# Designing a nanobody against a DUF2007 domain-containing protein

The target is a DUF2007 domain-containing protein from Flavobacteriales, possibly a single domain of it.

Target sequence: MGLMKIFSGSEILAQALQAKIEAVGVNTIVKNNIQSAKLAGFGTADQAVEVFIQEIDFGKANPVIEEFRMSI

Starting nanobody: QVQLQESGGGLVQAGGSLRLSCAASGTTFRFYTMGWYRQAPGKEREFVATITDRGSTNYADSVKGRFTISRDNAKNTVYLQMNSLKPEDTAVYYCAVSIAIGARSESDFNYWGQGTQVTVSS

A model of the two together, with the target as the first chain:
Amino acid sequence: MGLMKIFSGSEILAQALQAKIEAVGVNTIVKNNIQSAKLAGFGTADQAVEVFIQEIDFGKANPVIEEFRMSI
Amino acid sequence: QVQLQESGGGLVQAGGSLRLSCAASGTTFRFYTMGWYRQAPGKEREFVATITDRGSTNYADSVKGRFTISRDNAKNTVYLQMNSLKPEDTAVYYCAVSIAIGARSESDFNYWGQGTQVTVSS
Repeated sequence: MGLMKIFSGSEILAQALQAKIEAVGVNTIVKNNIQSAKLAGFGTADQAVEVFIQEIDFGKANPVIEEFRMSI
Repeated sequence: QVQLQESGGGLVQAGGSLRLSCAASGTTFRFYTMGWYRQAPGKEREFVATITDRGSTNYADSVKGRFTISRDNAKNTVYLQMNSLKPEDTAVYYCAVSIAIGARSESDFNYWGQGTQVTVSS
């Protein structure tokens, strides 16, 4: 099947995670929901940017995700 | 292969208590968000409680003050202590795990258990 979400939060943190994941050879897809969050009254919410990877890449990505989670 | 197994469900009188357990296997989950959802017959599955890897908890308004979520990372297990049970708490309770940072909704949970029945009689 395909995509799994690995992050929801701020654009700055999403970009930092994306860079680290791609450094280990895993492609990412980013969805920026800032406009939708504003319309729903959340402003520029921390949860407006989502990062996805392919499920098949989870093994390579997971150590990076865990390390990133600990650093923030 | 990740597997989640719930236990501790059953039949209990209103006002009673139950403790649900959910054991995770197949990989280490010490940094993941764990949670409980429930589904009554004919209704959509609804949020009950979550606990983050750092111990922060969140509860549905309908269970605040009555239910307590906790975790034991050494055993890869999450618990739901349910006190002051009401007939409207009757449902199948599902354990769930998310690997996503910032997980906030049902769609962020990657792994689900088979469910355990909780029936609260009046």

The site combines a strand, target Met4 to Ser8, with a helical surface that includes Phe58, Ile65, Glu66 and Arg69. The nanobody lays its CDR3 loop along the strand, while CDR1 and CDR2 meet the helical part. Numbering is sequential along each chain and follows no antibody scheme. All structures and outcomes here are computed predictions, and real binding may differ.

1. What happens when binder Arg104, in CDR3, changes to Tyr? Predicted binding stays about the same. The arginine rests against target Gln47, whereas the tyrosine lies against Ser8, apparently an even trade. The starting design remains the running best, and only substitutions that improve on the running best are carried forward.

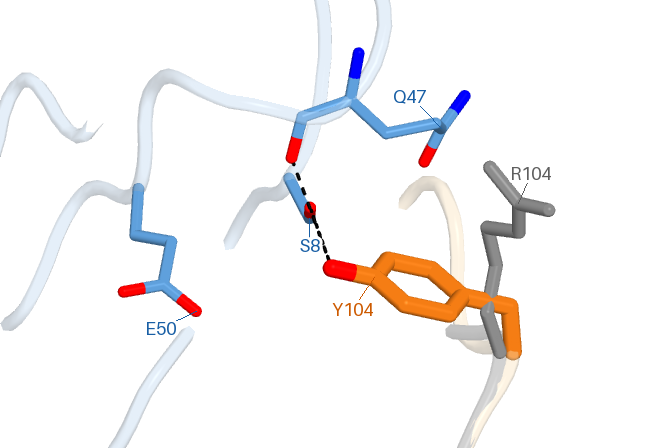
Arg104 to Tyr, with the old side chain gray, the new one orange, and target Ser8, Gln47 and Glu50 blue. Each close-up shows one of several predicted models, with close polar atoms joined by dashes; only those that persist from model to model count as bonds in the text.

2. How does CDR3 take Ile101 to Val together with Tyr111 to Gln? The variant ranks worse. Ile101 pairs its backbone with target Ile6 and Ser8 and nestles its side chain among Phe7, Ile65, Phe68 and Arg69, while Tyr111 only grazes target Phe58. The variant cannot be placed reliably, so its contacts are unknown, and either substitution could be responsible.

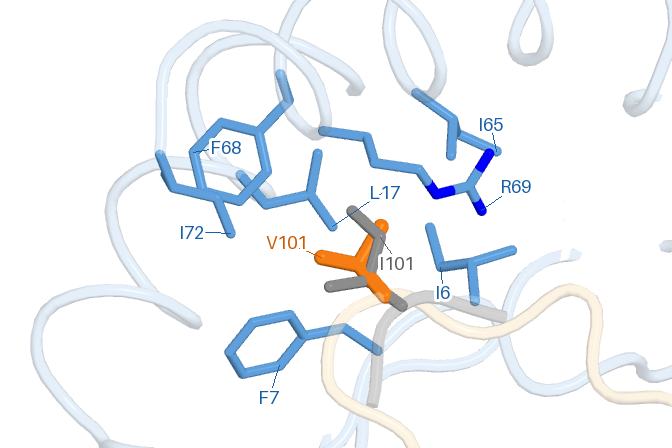
Ile101 to Val, with target Ile6, Phe7, Leu17, Ile65, Phe68, Arg69 and Ile72.

3. What about Gly102 to Val with Ser107 to Ala, in the same loop? This is a far poorer predicted binder, with no dependable docked arrangement. Gly102 merely brushes target Ser8 and Gln47, and Ser107 hardly reaches target Lys5, so lost contacts explain little. The pair may instead disturb the shape of the loop.

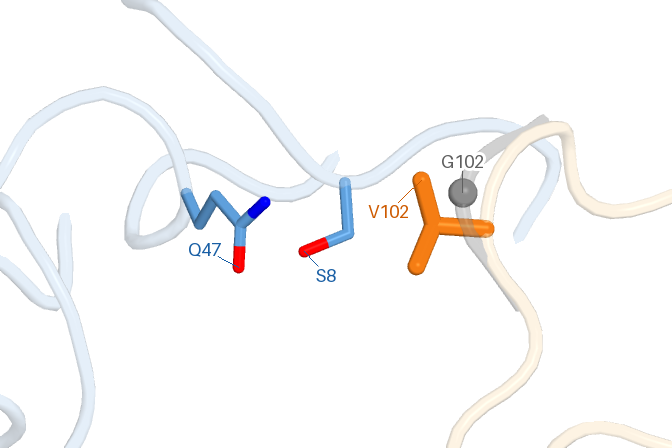
Gly102 to Val, with target Ser8 and Gln47.

4. Suppose Arg54 goes to Lys in CDR2 and Asp108 to Thr in CDR3: what follows? The pair is predicted to weaken binding. Arg54 hydrogen-bonds to the backbone of target Arg69 and Ile72, and Asp108 forms a salt bridge with target Lys5. Lysine lacks arginine's broad hydrogen-bonding head and threonine lacks aspartate's charge. Either loss could matter, but the new geometry is too uncertain to tell.

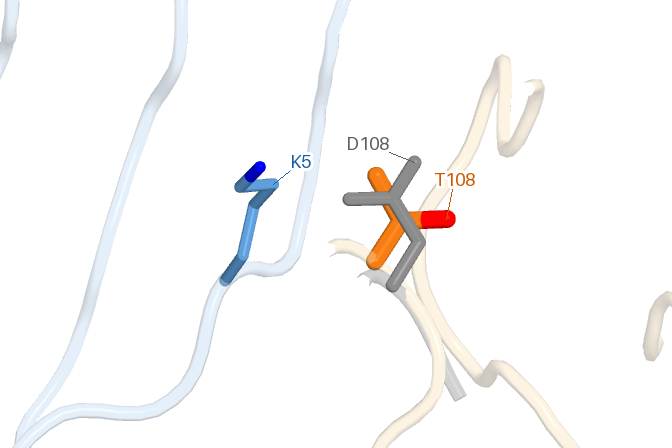
Asp108 to Thr, with target Lys5.

5. What does Gly102 to Ala do by itself? It ranks worse, and the nanobody finds no convincing position on the target. Only a methyl group has been added, at a residue that makes little contact. This suggests that CDR3 needs either the backbone angles glycine allows or the space it leaves empty.

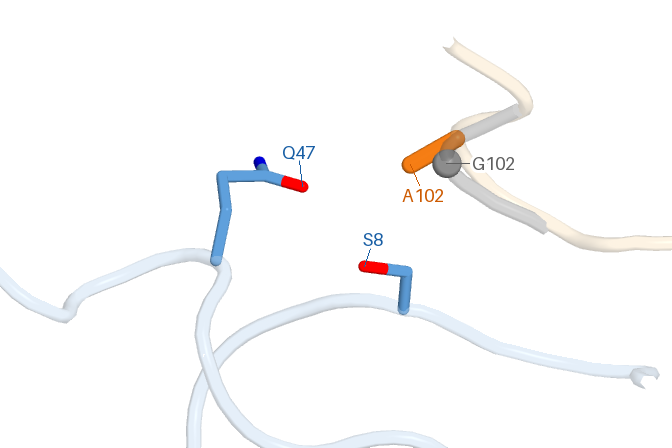
Gly102 to Ala, with target Ser8 and Gln47.

6. How do the CDR3 neighbours Ile99 to Thr and Ala100 to Ser fare? The variant is predicted to bind more weakly. Ile99 lies against target Met4, Ile6 and Phe58, and Ala100 against Ile6. Both substitutions bring hydroxyl groups to this greasy patch, which may be costly, but no trustworthy structure emerges and their effects cannot be separated.

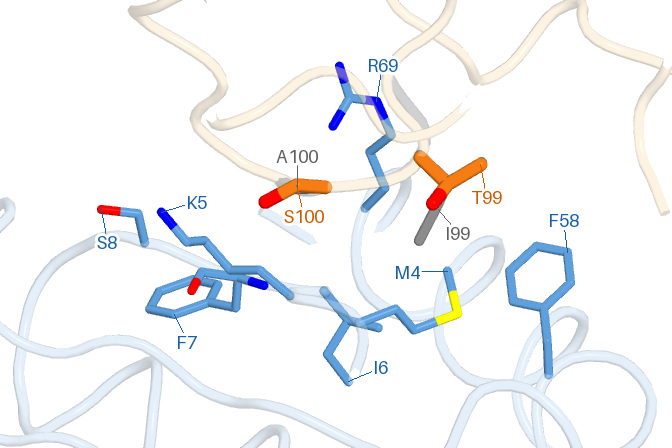
Ile99 to Thr and Ala100 to Ser, with target Met4, Lys5, Ile6, Phe7, Ser8, Phe58 and Arg69.

7. And Ala100 to Gln combined with Asp108 to Tyr? The modelled interface deteriorates sharply, leaving the nanobody's placement unresolved. Glutamine may be too large for alanine's spot against target Ile6, and tyrosine cannot reproduce aspartate's salt bridge to target Lys5. Both explanations are plausible, and neither is tested alone.

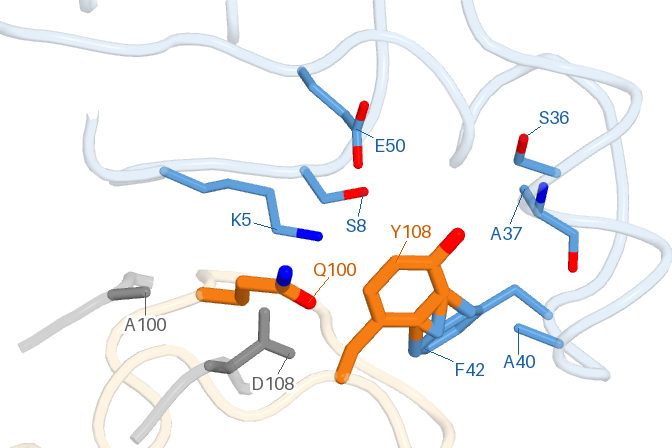
Ala100 to Gln and Asp108 to Tyr, with target Lys5, Ser8, Ser36, Ala37, Ala40, Phe42 and Glu50.

8. What comes of Tyr32 to Arg in CDR1 with Ile101 to Leu in CDR3? The ranking is essentially unchanged, so neither is kept. Leucine preserves isoleucine's backbone pairing and packing. Arg32 retains tyrosine's hydrogen bond to target Asn62 and adds a salt bridge to Glu66. However, binder Phe31, Arg54 and Ile99 lose their hydrogen bonds to target Arg69, and Arg54 now sits near that residue's like charge. Gains and losses seem to cancel.

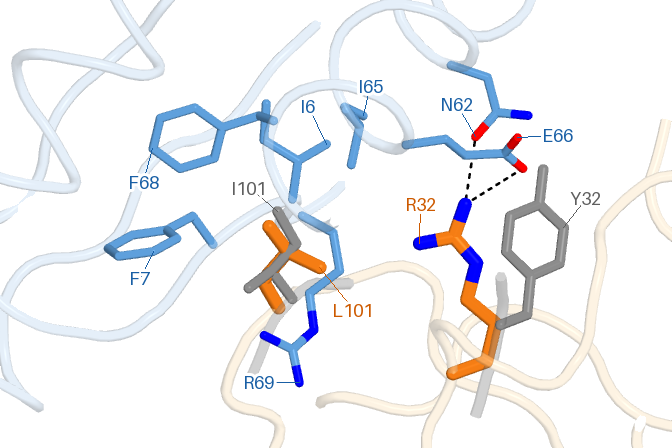
Ile101 to Leu and Tyr32 to Arg, with target Ile6, Phe7, Asn62, Ile65, Glu66, Phe68 and Arg69.

9. Where does Ile101 to Val stand on its own? It gives a poorer predicted binder, with no well-defined complex. Valine is one carbon smaller than isoleucine or leucine, both of which reach target Phe7, Ile65 and Phe68. The likely lesson is that this hydrophobic hollow needs enough side chain to fill it.

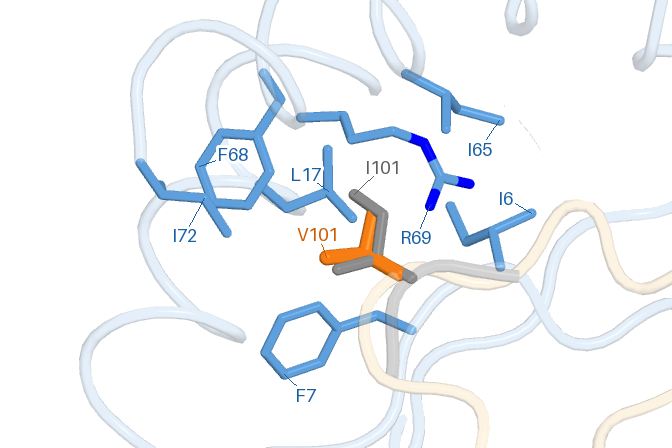
Ile101 to Val, with target Ile6, Phe7, Leu17, Ile65, Phe68, Arg69 and Ile72.

10. What if Phe31 goes to Leu in CDR1 while Gly102 goes to Arg? The variant ranks worse, and how it would sit is unclear. Phe31 spreads its ring over target Glu66, Arg69 and Met70, which leucine might cover less well. Yet replacing Gly102 is already costly with alanine, so the leucine need not be to blame.

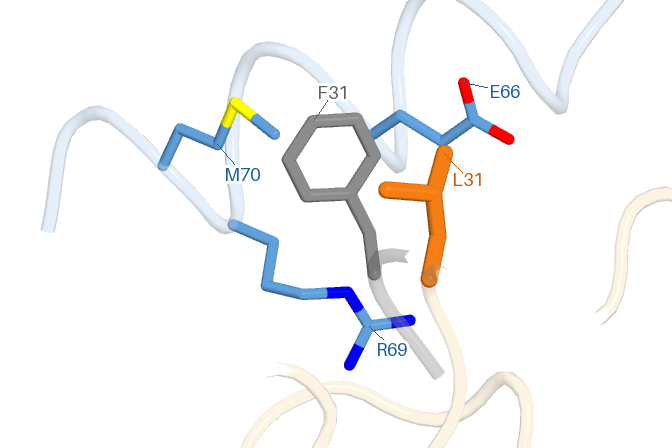
Phe31 to Leu, with target Glu66, Arg69 and Met70.

11. How does the design respond to Phe29 to Tyr in CDR1 with Ile99 to Thr in CDR3? It is predicted to bind far more tightly and becomes the running best, carrying both substitutions forward. Phe29 has no consistent contact, but Tyr29 settles against target Met4 and Phe58. Thr99 still touches Met4 and trades isoleucine's other contacts for a hydrogen bond to the backbone of target Lys5. The nanobody also shifts: its Tyr32 comes to rest on target Ile65 and Arg69, while its Phe31 leaves Glu66 and Met70 and loses its hydrogen bond to Arg69. The gain may come from this new seating, though the pair alone cannot show which substitution drives it.

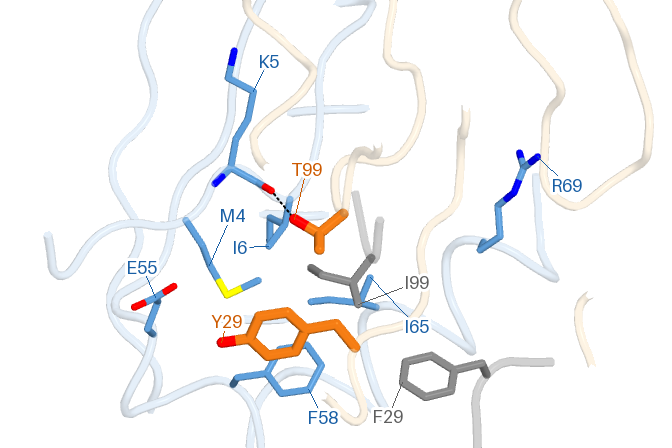
Ile99 to Thr and Phe29 to Tyr, with target Met4, Lys5, Ile6, Glu55, Phe58, Ile65 and Arg69.

12. From here, what do Tyr32 to Arg and Asp108 to Asn bring? They are predicted to weaken binding greatly. Arg32 gives up tyrosine's packing on target Ile65 and Arg69, reaching Asn62 and Glu66 but placing a positive charge beside Arg69. Asn108 holds target Lys5 by a hydrogen bond in place of a salt bridge. The nanobody moves, and its Arg54 loses hold of target Arg69 and Ile72. Any of these losses could contribute.

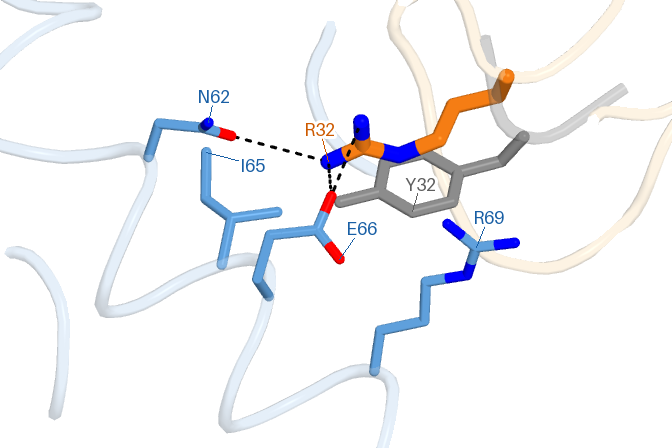
Tyr32 to Arg, with target Asn62, Ile65, Glu66 and Arg69.

13. What happens with Tyr29 to Phe, leaving Thr99 in place? The variant ranks far worse. Residue 29 lets go of target Met4 and Phe58, and binder Phe31 and Tyr32 slide back toward their starting contacts. Binder Asp53 also loses its salt bridge to target Arg69. Thr99 alone therefore does not deliver the earlier gain. The tyrosine hydroxyl appears to favor the new seating, although no hydrogen bond is seen that explains why.

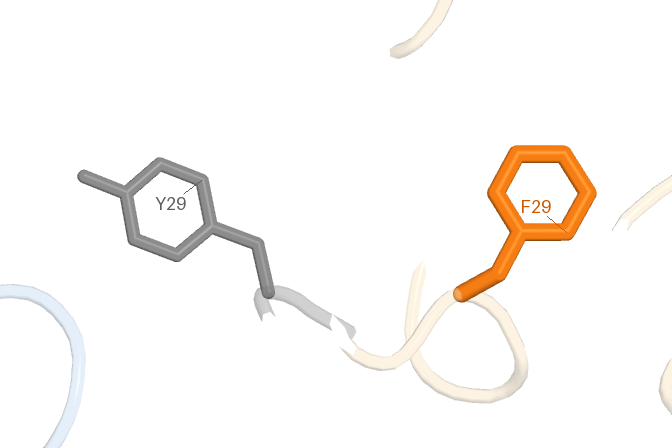
Tyr29 to Phe, with the old binder laid onto the new pose and no target residue near enough to draw.

14. How does Arg54 to Met, in CDR2, compare? The modelled interface deteriorates. Methionine still leans on target Arg69 and removes a close pairing of positive charges, but it cannot donate hydrogen bonds to the backbone of Arg69 and Ile72. The nanobody shifts, bringing its Arg30 against target Glu66. Those hydrogen bonds seem to be worth more than relief from the repulsion.

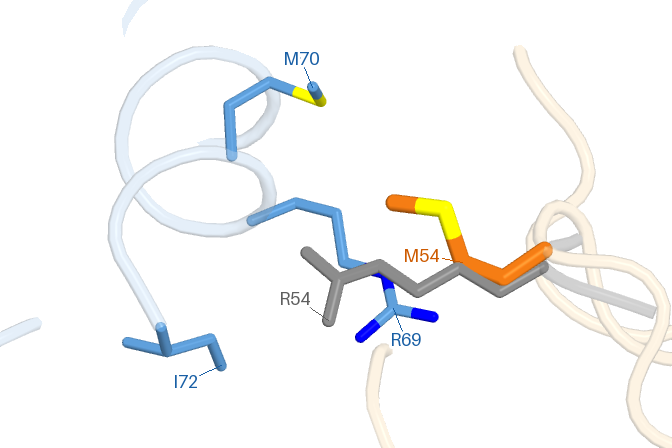
Arg54 to Met, with target Arg69, Met70 and Ile72.

15. What is the effect of Ser105 to Val in CDR3? Predicted binding is much the same, and the running best stands. Serine touches target Leu39, whereas valine finds no lasting partner. Binder Thr99 also loses its hydrogen bond to target Lys5, and Ala100 its contact with target Phe7. The contacts do not explain why these losses cost so little.

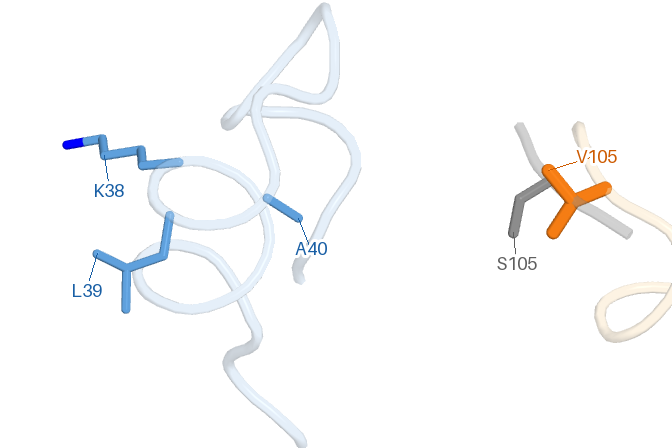
Ser105 to Val, with target Lys38, Leu39 and Ala40.

16. How does Gly102 to Ile fare in this background? It makes a far poorer predicted binder, with no reliable fit to the target. The glycine only skims target Ser8, so there is little contact to lose. As with alanine, valine and arginine, a side chain here probably crowds or strains the loop just beyond its pairing with the target strand.

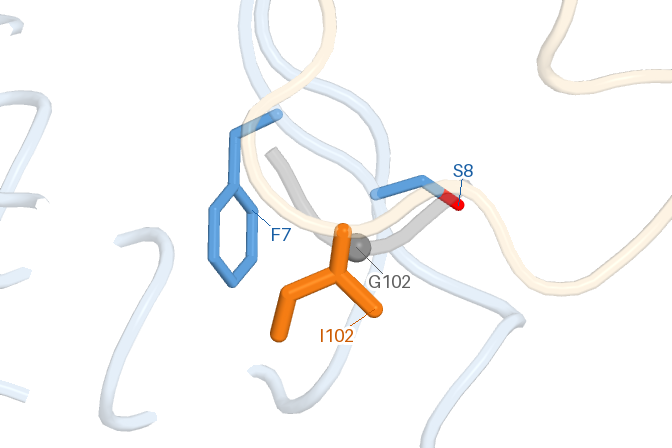
Gly102 to Ile, with target Phe7 and Ser8.

17. What does Asn110 to Glu do in CDR3? It is predicted to strengthen binding, and the variant becomes the running best. Asparagine scarcely meets target Lys5, while the longer glutamate hydrogen-bonds to its backbone. A negative charge may also suit the lysine's surroundings. The gain apparently outweighs a lost hydrogen bond between binder Tyr111 and target Glu55.

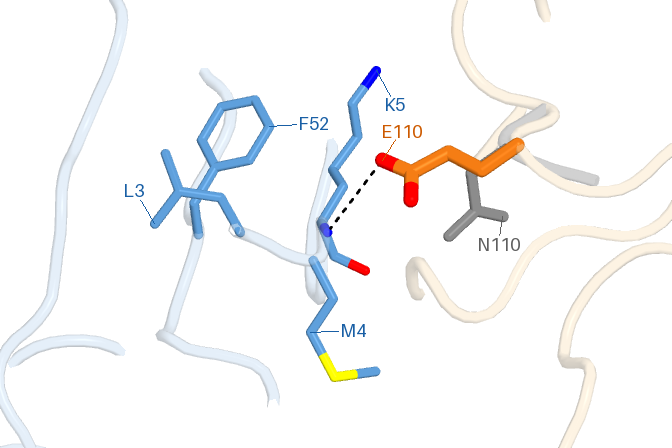
Asn110 to Glu, with target Leu3, Met4, Lys5 and Phe52.

The best design overall carries Phe29 to Tyr, Ile99 to Thr and Asn110 to Glu. It ranks far better than the start, and its interface is predicted with confidence.

Final sequence: QVQLQESGGGLVQAGGSLRLSCAASGTTYRFYTMGWYRQAPGKEREFVATITDRGSTNYADSVKGRFTISRDNAKNTVYLQMNSLKPEDTAVYYCAVSTAIGARSESDFEYWGQGTQVTVSS

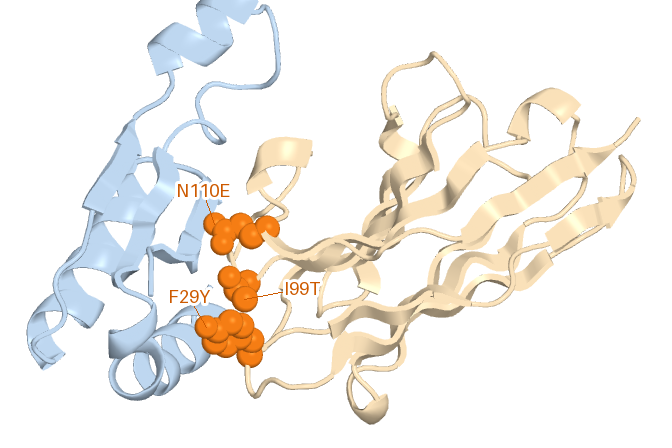
The final complex, with the target pale blue, the binder pale orange and side chains that differ from the start as orange spheres.

What, then, does this target want from a binder? Along the strand, the predictions favor a CDR3 that pairs backbone to backbone with target Ile6 and Ser8, with an isoleucine-sized hydrophobic side chain at binder position 101 reaching Phe7 and Ile65. Around target Lys5 they favor polar and acidic partners: Glu110 and Thr99 bond to its backbone, and Asp108 meets its charge. Of these, only Glu110 shows its benefit in isolation.

Elsewhere, the predictions favor tyrosine at binder position 29, against target Met4 and Phe58, and arginine at 54, donating hydrogen bonds to the backbone of target Arg69 and Ile72. Binder Tyr32 and Asp53 complete the hold on Arg69 with an aromatic face and a negative charge.

The predictions argue against adding a side chain at binder position 102, shrinking 101 to valine, removing the hydroxyl at 29, or giving up the hydrogen bonds at 54. More tentatively, since the evidence comes from paired substitutions, they favor keeping position 100 small and position 108 acidic.